Substitutions in a minibinder against a nuclear transport factor 2 family protein

The target was a nuclear transport factor 2 family protein from a Chloroflexota bacterium.

Target sequence: MKRSATDEESIRGVATAYLESWLDGDGERMRGALHPDLAKRGLDYADGRPSGVHHLTADYMGRSAAKGPRPQFARTCEVTVLDIADNIASVKVMSEPFVDYLHLAKLEGRWSIVNVLYEDREPAN

Starting binder sequence: GLENLTLADAEELARRLLPEAARRYRFQFYRNRWGEAEATYYRIADYDEEELSEEEEEEELEEIEAVLEELLEILNRNHHQQ

Co-folded model of the target and the binder:
Amino acid sequence: MKRSATDEESIRGVATAYLESWLDGDGERMRGALHPDLAKRGLDYADGRPSGVHHLTADYMGRSAAKGPRPQFARTCEVTVLDIADNIASVKVMSEPFVDYLHLAKLEGRWSIVNVLYEDREPAN
Amino acid sequence: GLENLTLADAEELARRLLPEAARRYRFQFYRNRWGEAEATYYRIADYDEEELSEEEEEEELEEIEAVLEELLEILNRNHHQQ
Repeated sequence: MKRSATDEESIRGVATAYLESWLDGDGERMRGALHPDLAKRGLDYADGRPSGVHHLTADYMGRSAAKGPRPQFARTCEVTVLDIADNIASVKVMSEPFVDYLHLAKLEGRWSIVNVLYEDREPAN
Repeated sequence: GLENLTLADAEELARRLLPEAARRYRFQFYRNRWGEAEATYYRIADYDEEELSEEEEEEELEEIEAVLEELLEILNRNHHQQ
């Protein structure tokens, strides 16, 4: 068997920690979810339309989370595990402000996020 | 003039205001979906200069964040008009 229920539980836990740490202002928990060499990209916009990409690092994400809690956002966190291989996985996280696509890797028995692509969600009508 | 600062101008100004940090970090200014300017920075991974201590690195990151925040205030001052 190439995957286990323990792997899926760990993957969901890491994805949840990634979003909840940002909402809670918990920089240590954010860093714990991320591989140090994280490659995170997000969309840039011009006139409300995608126009490019920007980069964020694990260190930047830890420092950004630590700036403080963000209670203006609902704590909705919808995690969808899209696929699990032996040592990599693909996950979608939907929150109030973002859609995040994550790639996770299992290194030395520990899952962490190594890639993110995200976009801002369009506000409700 | 600063009245018409573009994202590219802000990146160039950041490099000029932070010449030592610009050797180690790249700065990006971008707009989010609502037209607000934001900024990020990341280490230039392939350059192996003498490493800073943790305290020196923290001081450098604080300087970067202060400069980027000031430039963001300029970029966003017209965005909040009623």

Every structure and effect reported here was computed by a predictive model, not measured.

Round 1 made Y30W in the binder's first strand, where the tyrosine lay against target D44 and H54. The variant ranked better and became the current lead. W30 kept both contacts and reached target L56, although binder T40 lost its hydrogen bond to the target H55 backbone. The larger ring probably covered this patch more fully.

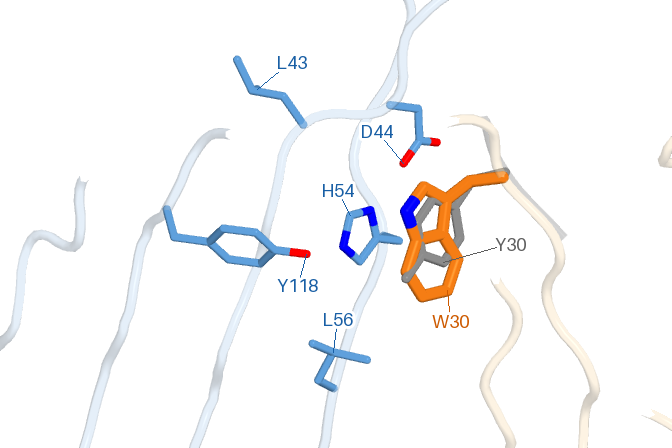
Y30W near target D44, H54 and L56, with the old side chain gray, the new one orange and target residues blue. These views use one predicted model apiece and draw its polar contacts as dashes; the text counts only contacts that most of the models share.

Round 2 tried W30Y/E65D/A66P. W30 touched target D44, H54 and L56; in the binder's third helix, E65 formed a salt bridge with target R63 and A66 had no stable contact. Predicted binding was greatly reduced. Y30 gave up target L56 but hydrogen-bonded to H54, and D65 kept the bridge. The smaller ring likely cost something, and proline may have distorted the helix.

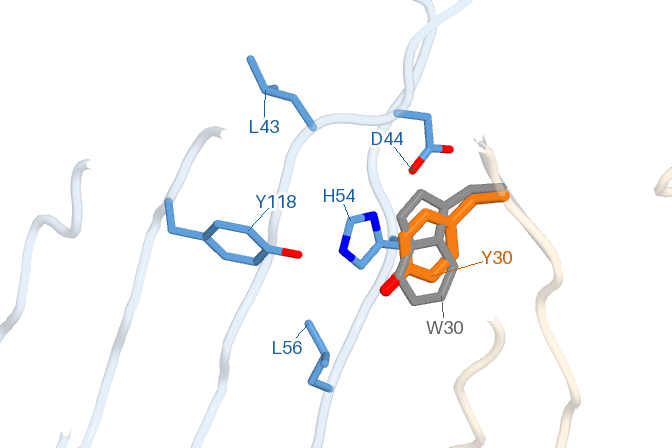
W30Y beside target D44, H54 and L56.

Round 3 introduced E58R at a third-helix glutamate that paired with target R63. The calculation disfavored it. R58 found no lasting partner, binder A39 and Y41 lost contacts with target Y60, and binder L61 came off target R63. Replacing attraction to that arginine with a like charge plausibly unsettled the neighboring contacts.

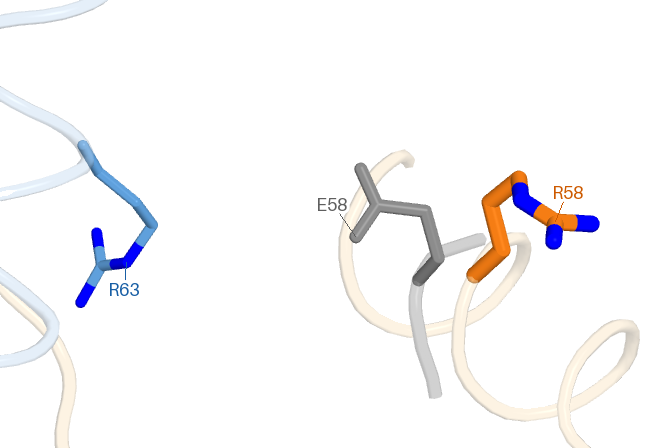
E58R with target R63.

Round 4 combined R31Q/R33Q/E69Q. First-strand R31 shared a backbone hydrogen bond with target Y45, and third-helix E69 paired with target K67. Loop residue R33 rested on target Y45, D120 and E122, hydrogen-bonding to D120 and forming a salt bridge with E122. The design ranked far worse. Q31 kept the backbone bond, but both salt bridges disappeared, along with the bond from side chain 33 to the target D120 backbone. Lost charge pairing was a likely cause.

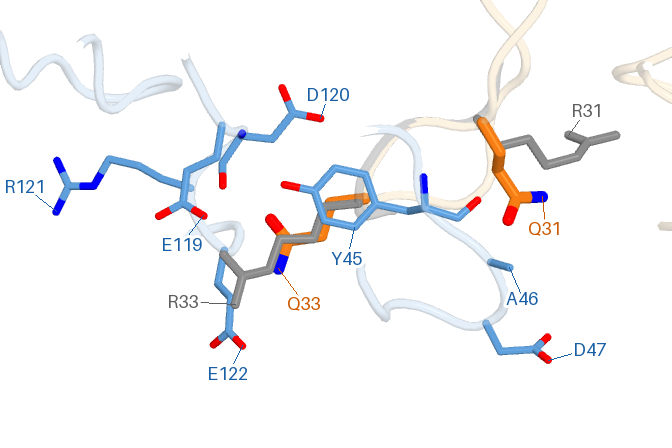
R33Q and R31Q near target Y45, D120 and E122.

Round 5 tested E69D, shortening the acid that paired with target K67. Predicted binding was essentially unchanged, and the substitution was not kept. D69 only grazed the lysine, suggesting that this bridge mattered little and that the loss in round 4 arose mainly elsewhere.

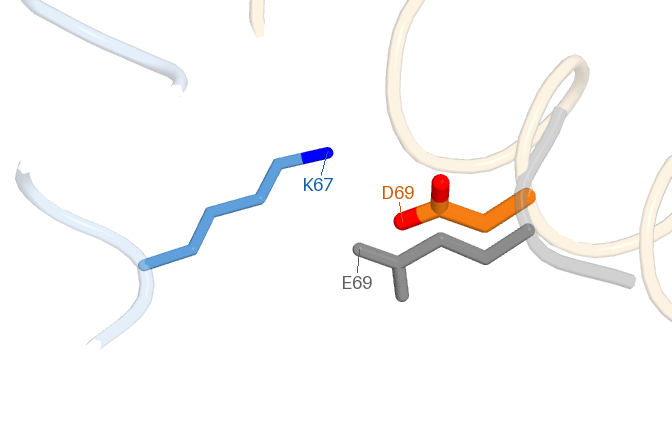
E69D with target K67.

Round 6 made W34F/Y41I/E58W. Loop residue W34 touched target P123, second-strand Y41 lay on target Y60 and hydrogen-bonded to R63, and E58 paired with that same arginine. The predicted effect was strongly negative. F34 retained its contact, but I41 merely brushed target T57 and W58 had no stable partner. Stripping contacts from target Y60 and R63 seemed the likeliest explanation.

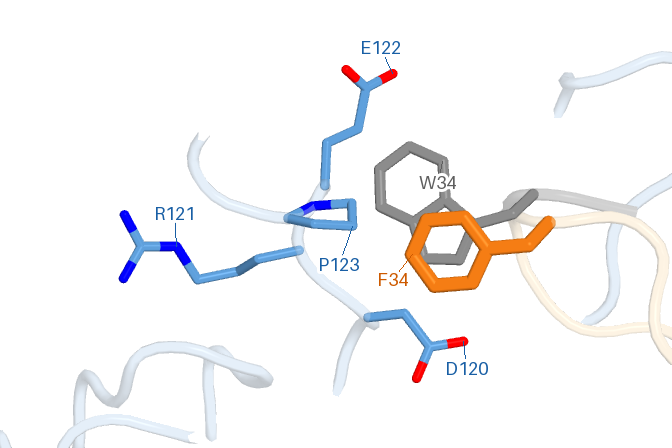
W34F beside target D120, E122 and P123.

Round 7 tried R33D/Y41L/E65K. R33 engaged target Y45, D120 and E122, Y41 met target Y60 and R63, and E65 paired with target R63. The variant was predicted to bind far worse. It could not be placed reliably on the target, so its contacts were unknown. Both charge reversals could have turned attraction into repulsion.

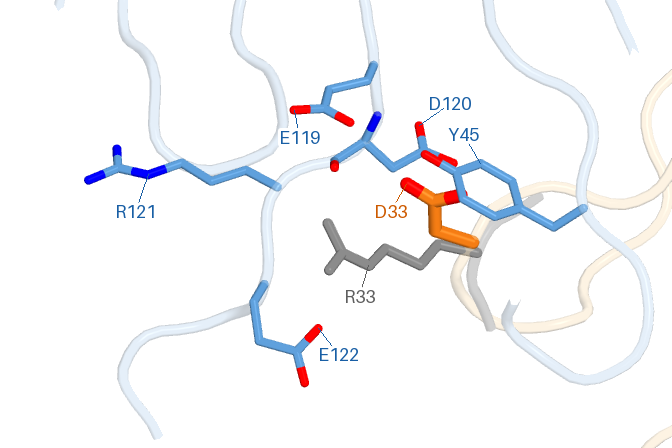
R33D overlaid on the earlier design's pose, near target Y45, D120 and E122.

Round 8 brought together W30Y/R33M/T40R. W30 covered target D44, H54 and L56, R33 spanned target Y45, D120 and E122, and second-strand T40 touched target L56 and Y60. The calculation strongly disfavored the combination and left its binding arrangement uncertain. A smaller ring, a lost charge and crowding at position 40 may each have contributed.

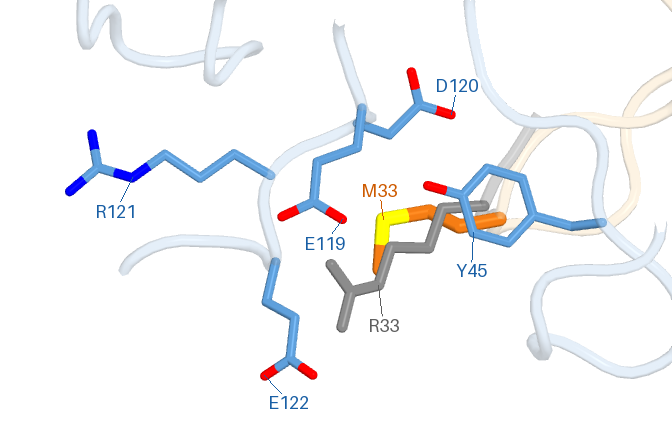
R33M near target Y45, D120 and E122.

Round 9 tested R33F/A39Y/Y41L. R33 bonded to target D120 and E122, the backbone of second-strand A39 bonded to target Y60, and Y41 contacted target Y60 and R63. This ranked worse. F33 kept the packing and added target G48, while Y39 gained packing on target Y60 and a hydrogen bond to K67. L41 still touched target Y60. The gains apparently did not offset the polar side-chain bonds lost at 33 and 41.

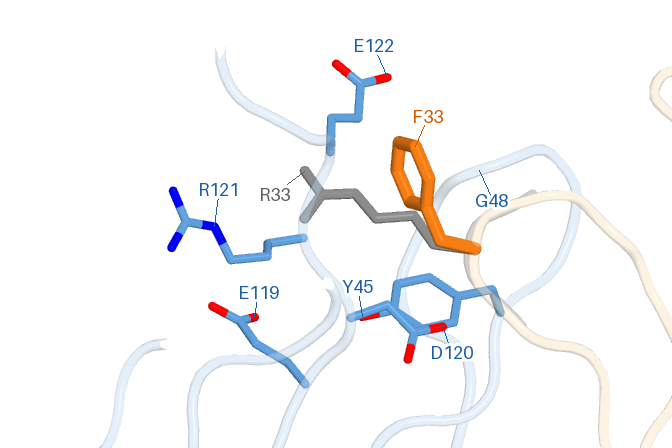
R33F among target Y45, G48, D120 and E122.

Round 10 made R31Q/Y42N/E69N. R31 bonded backbone to backbone with target Y45, second-strand Y42 leaned on target H55, and E69 paired with target K67. Predicted binding was sharply reduced, and no dependable placement emerged. Since position 69 had tolerated losing its bridge, suspicion fell on the missing tyrosine ring or on R31Q.

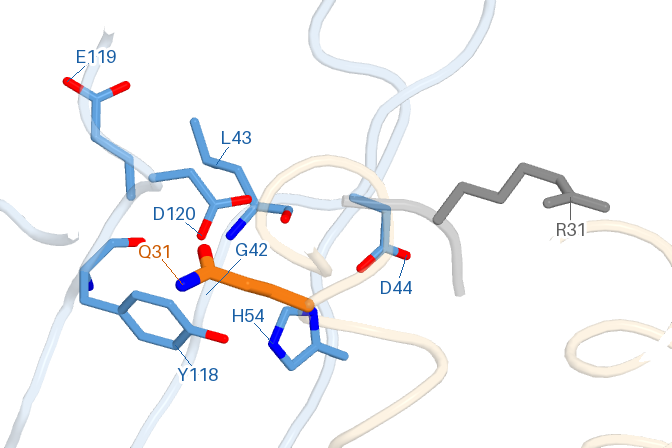
R31Q overlaid on the earlier design's pose, near target D44, Y118 and D120.

Round 11 tried T40A/R43P/E62D. T40 touched target L56 and Y60, R43 on the same binder strand had no stable contact, and third-helix E62 only skimmed target R63. The predicted effect was positive, and all three joined W30 in the current lead. A40 stayed against target Y60, P43 grazed target T57, and D62 formed a salt bridge with target R63. Binder E65 also gained a bridge to target K67, though binder E58 now lay near the like-charged target D59. The added charge pairs may have driven the gain, but no substitution was isolated.

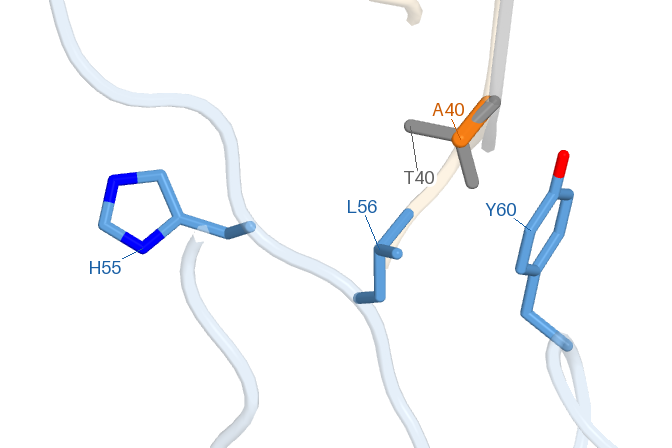
T40A beside target H55, L56 and Y60.

Round 12 introduced N32M/R33Y/P43L. First-strand N32 lightly touched target Y45 and D120, R33 bonded to target D120 and E122, and P43 brushed target T57. The design ranked far worse than the current lead. Its modelled position was too uncertain for contacts to explain this, although losing the arginine was a plausible factor.

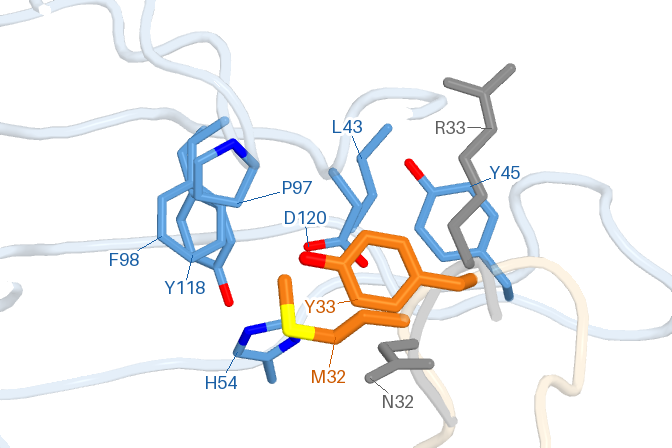
R33Y and N32M overlaid on the earlier design's pose, near target Y45, Y118 and D120.

Round 13 tested E57R at a third-helix position with no lasting target contact. It ranked about the same and was not carried forward. R57 found no stable partner either, which probably explained the indifference to charge.

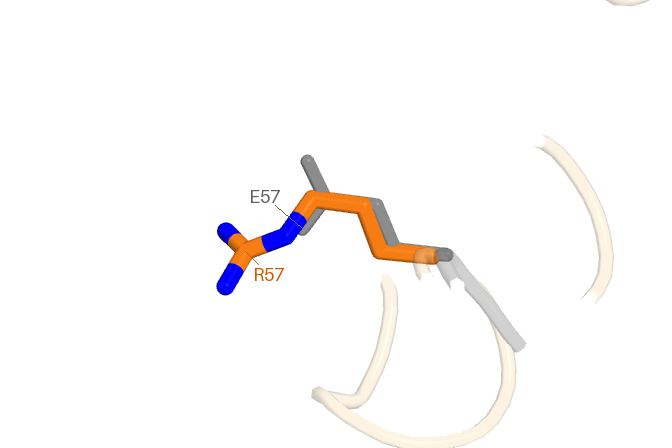
E57R, with no target residue close enough to draw.

Round 14 combined R33I/D62N/E65S. R33 formed a salt bridge with target E122, D62 with target R63, and E65 with target R63 and K67. Predicted binding was reduced. I33 still lay on target Y45 and D120, N62 hydrogen-bonded to target R63, and S65 scarcely reached it. Binder Y41 traded packing on target Y60 for a hydrogen bond to D59. Neutral contacts seemed a poor replacement for the charge pairs.

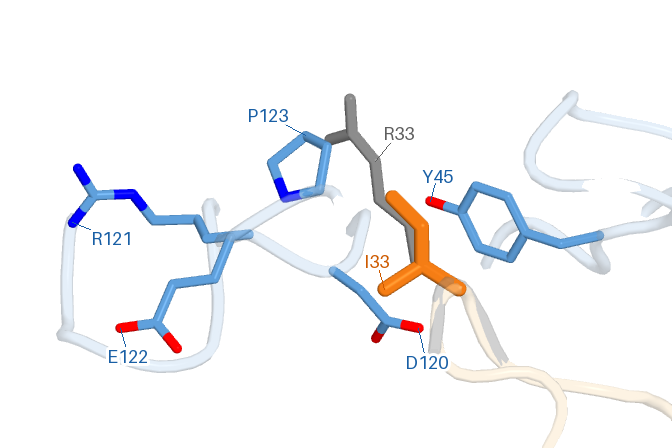
R33I near target Y45, D120 and E122.

Round 15 made R33H/A40K/D62Y. R33 engaged target Y45, D120 and E122, A40 sat against target Y60, and D62 paired with target R63. The calculation heavily disfavored this variant and gave no trustworthy complex. Lost salt bridges and a long lysine in the alanine's place were possible causes.

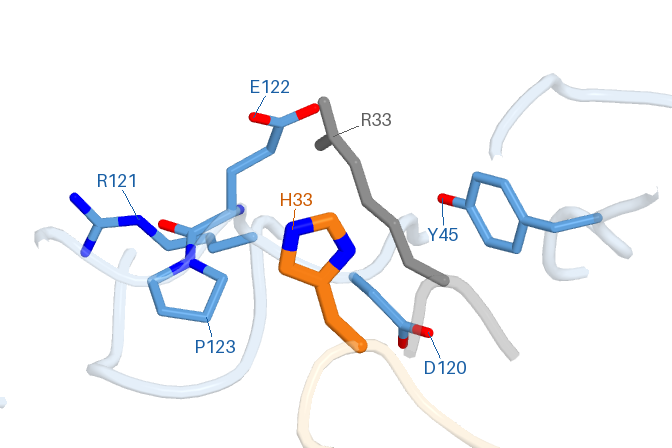
R33H near target Y45, D120 and E122.

Round 16 tried R31Q/A40L/D62K, at residues that contacted the target's Y45 backbone, Y60 and R63, respectively. It was predicted to bind much worse. Q31 kept the backbone bond, L40 added target L56, and binder R33 gained a bridge to target E119. However, K62 had no stable partner, binder E58 lost target R63, and binder Y41 came off target Y60. Repulsion between the lysine and target R63, perhaps with crowding from leucine, could have disrupted this region.

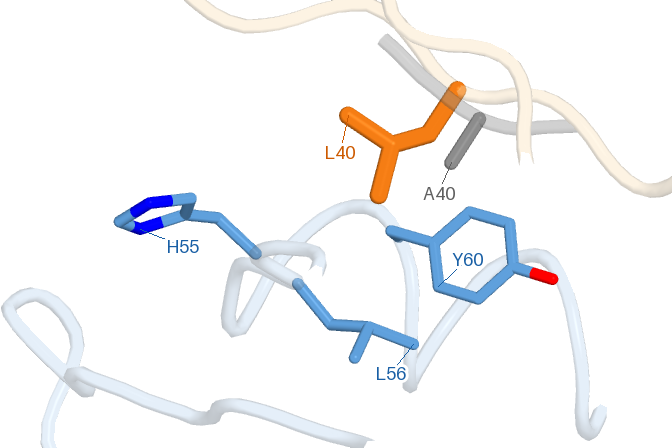
A40L beside target H55, L56 and Y60.

Round 17 tested R26V/W34A/E57R. Neither first-strand R26 nor helical E57 had a stable contact, while W34 rested on target D120 in the current lead. Predicted binding improved, and all three were carried forward. V26 and A34 made no lasting contacts, but R57 formed a salt bridge with target D59. That bridge may have helped, yet E57R alone had neither formed it nor improved the ranking, so the gain apparently required at least one of the other substitutions.

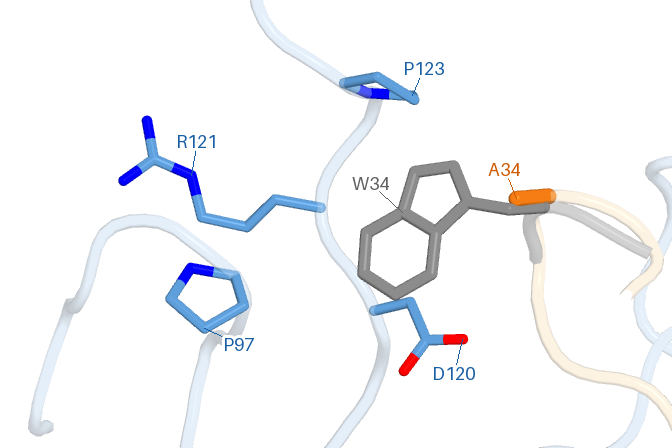
W34A near target P97, D120 and P123.

Round 18 introduced Q28L/E58W/L61E. First-strand Q28 hydrogen-bonded to the backbone of target V53 and H55 and lay against H54; E58 paired with target R63, and third-helix L61 pressed against that arginine. The predicted effect was large and negative. L28 and E61 made only glancing contacts, and W58 no stable one. Binder A39, Y41 and Y42 also lost contacts with target Y60 or H55. Leucine's inability to replace the amide's hydrogen bonds probably compounded the losses in the helix.

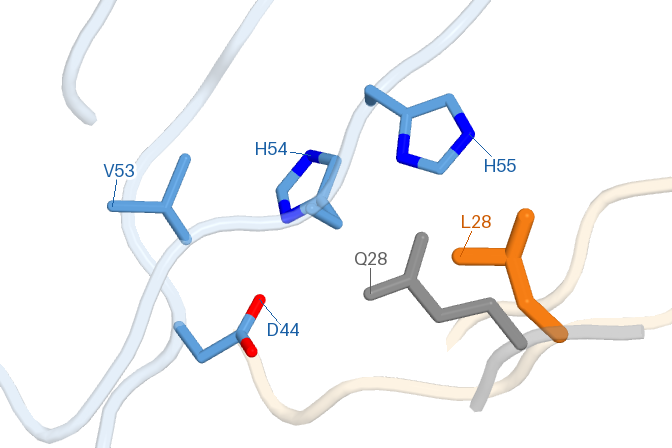
Q28L beside target V53, H54 and H55.

Round 19 made W30F/R57A/E65D. W30 now touched target D44 and H54, R57 paired with target D59, and E65 bridged target R63 and K67. The variant ranked worse. F30 kept both contacts, A57 lost its partner, and D65 reached only target R63. The missing bridges may have been responsible, possibly along with the smaller ring.

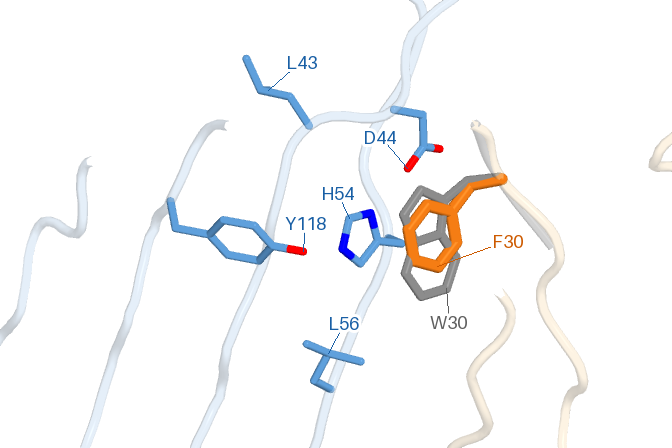
W30F near target D44, H54 and L56.

The best design came from round 17 and carried R26V/Y30W/W34A/T40A/R43P/E57R/E62D. It ranked far better than the start, and its interface was predicted with confidence.

Final binder sequence: GLENLTLADAEELARRLLPEAARRYVFQFWRNRAGEAEAAYYPIADYDEEELSEEEREEELDEIEAVLEELLEILNRNHHQQ

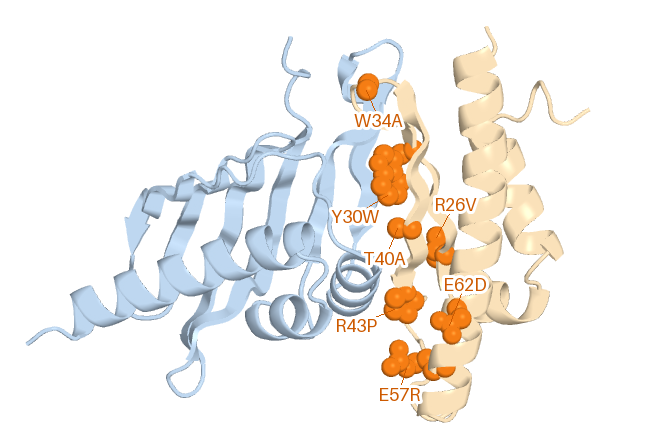
The whole final complex, with the target pale blue, the binder pale orange and side chains that differ from the start as orange spheres.

Along the binder's first strand, the predictions favored tryptophan at 30 against target D44 and H54, the only gain traced to a single substitution. They also favored keeping Q28, whose amide bonded to the target backbone, and R31, although its modelled bond to target Y45 used only backbone atoms. In the loop, arginine at 33 combined packing, hydrogen bonding and charge pairing across target Y45, D120 and E122. Every design lacking it ranked worse, though each carried other substitutions too.

On the second strand, the favored pattern was a small residue at 40 and tyrosines at 41 and 42, covering target Y60 and H55. In the third helix, it was acids at 58, 62 and 65 around target R63 and K67, with L61 against the arginine. Binder R57 paired with target D59 only in combination with other substitutions, while the large ring at binder position 34 and the bridge from 69 appeared dispensable.

The predictions argued against positive charges facing target R63, most directly at binder position 58. On the weaker evidence of combined substitutions, they also disfavored neutralizing those acids, placing long side chains at 40, removing the rings at 41 or 42, and putting proline into the third helix.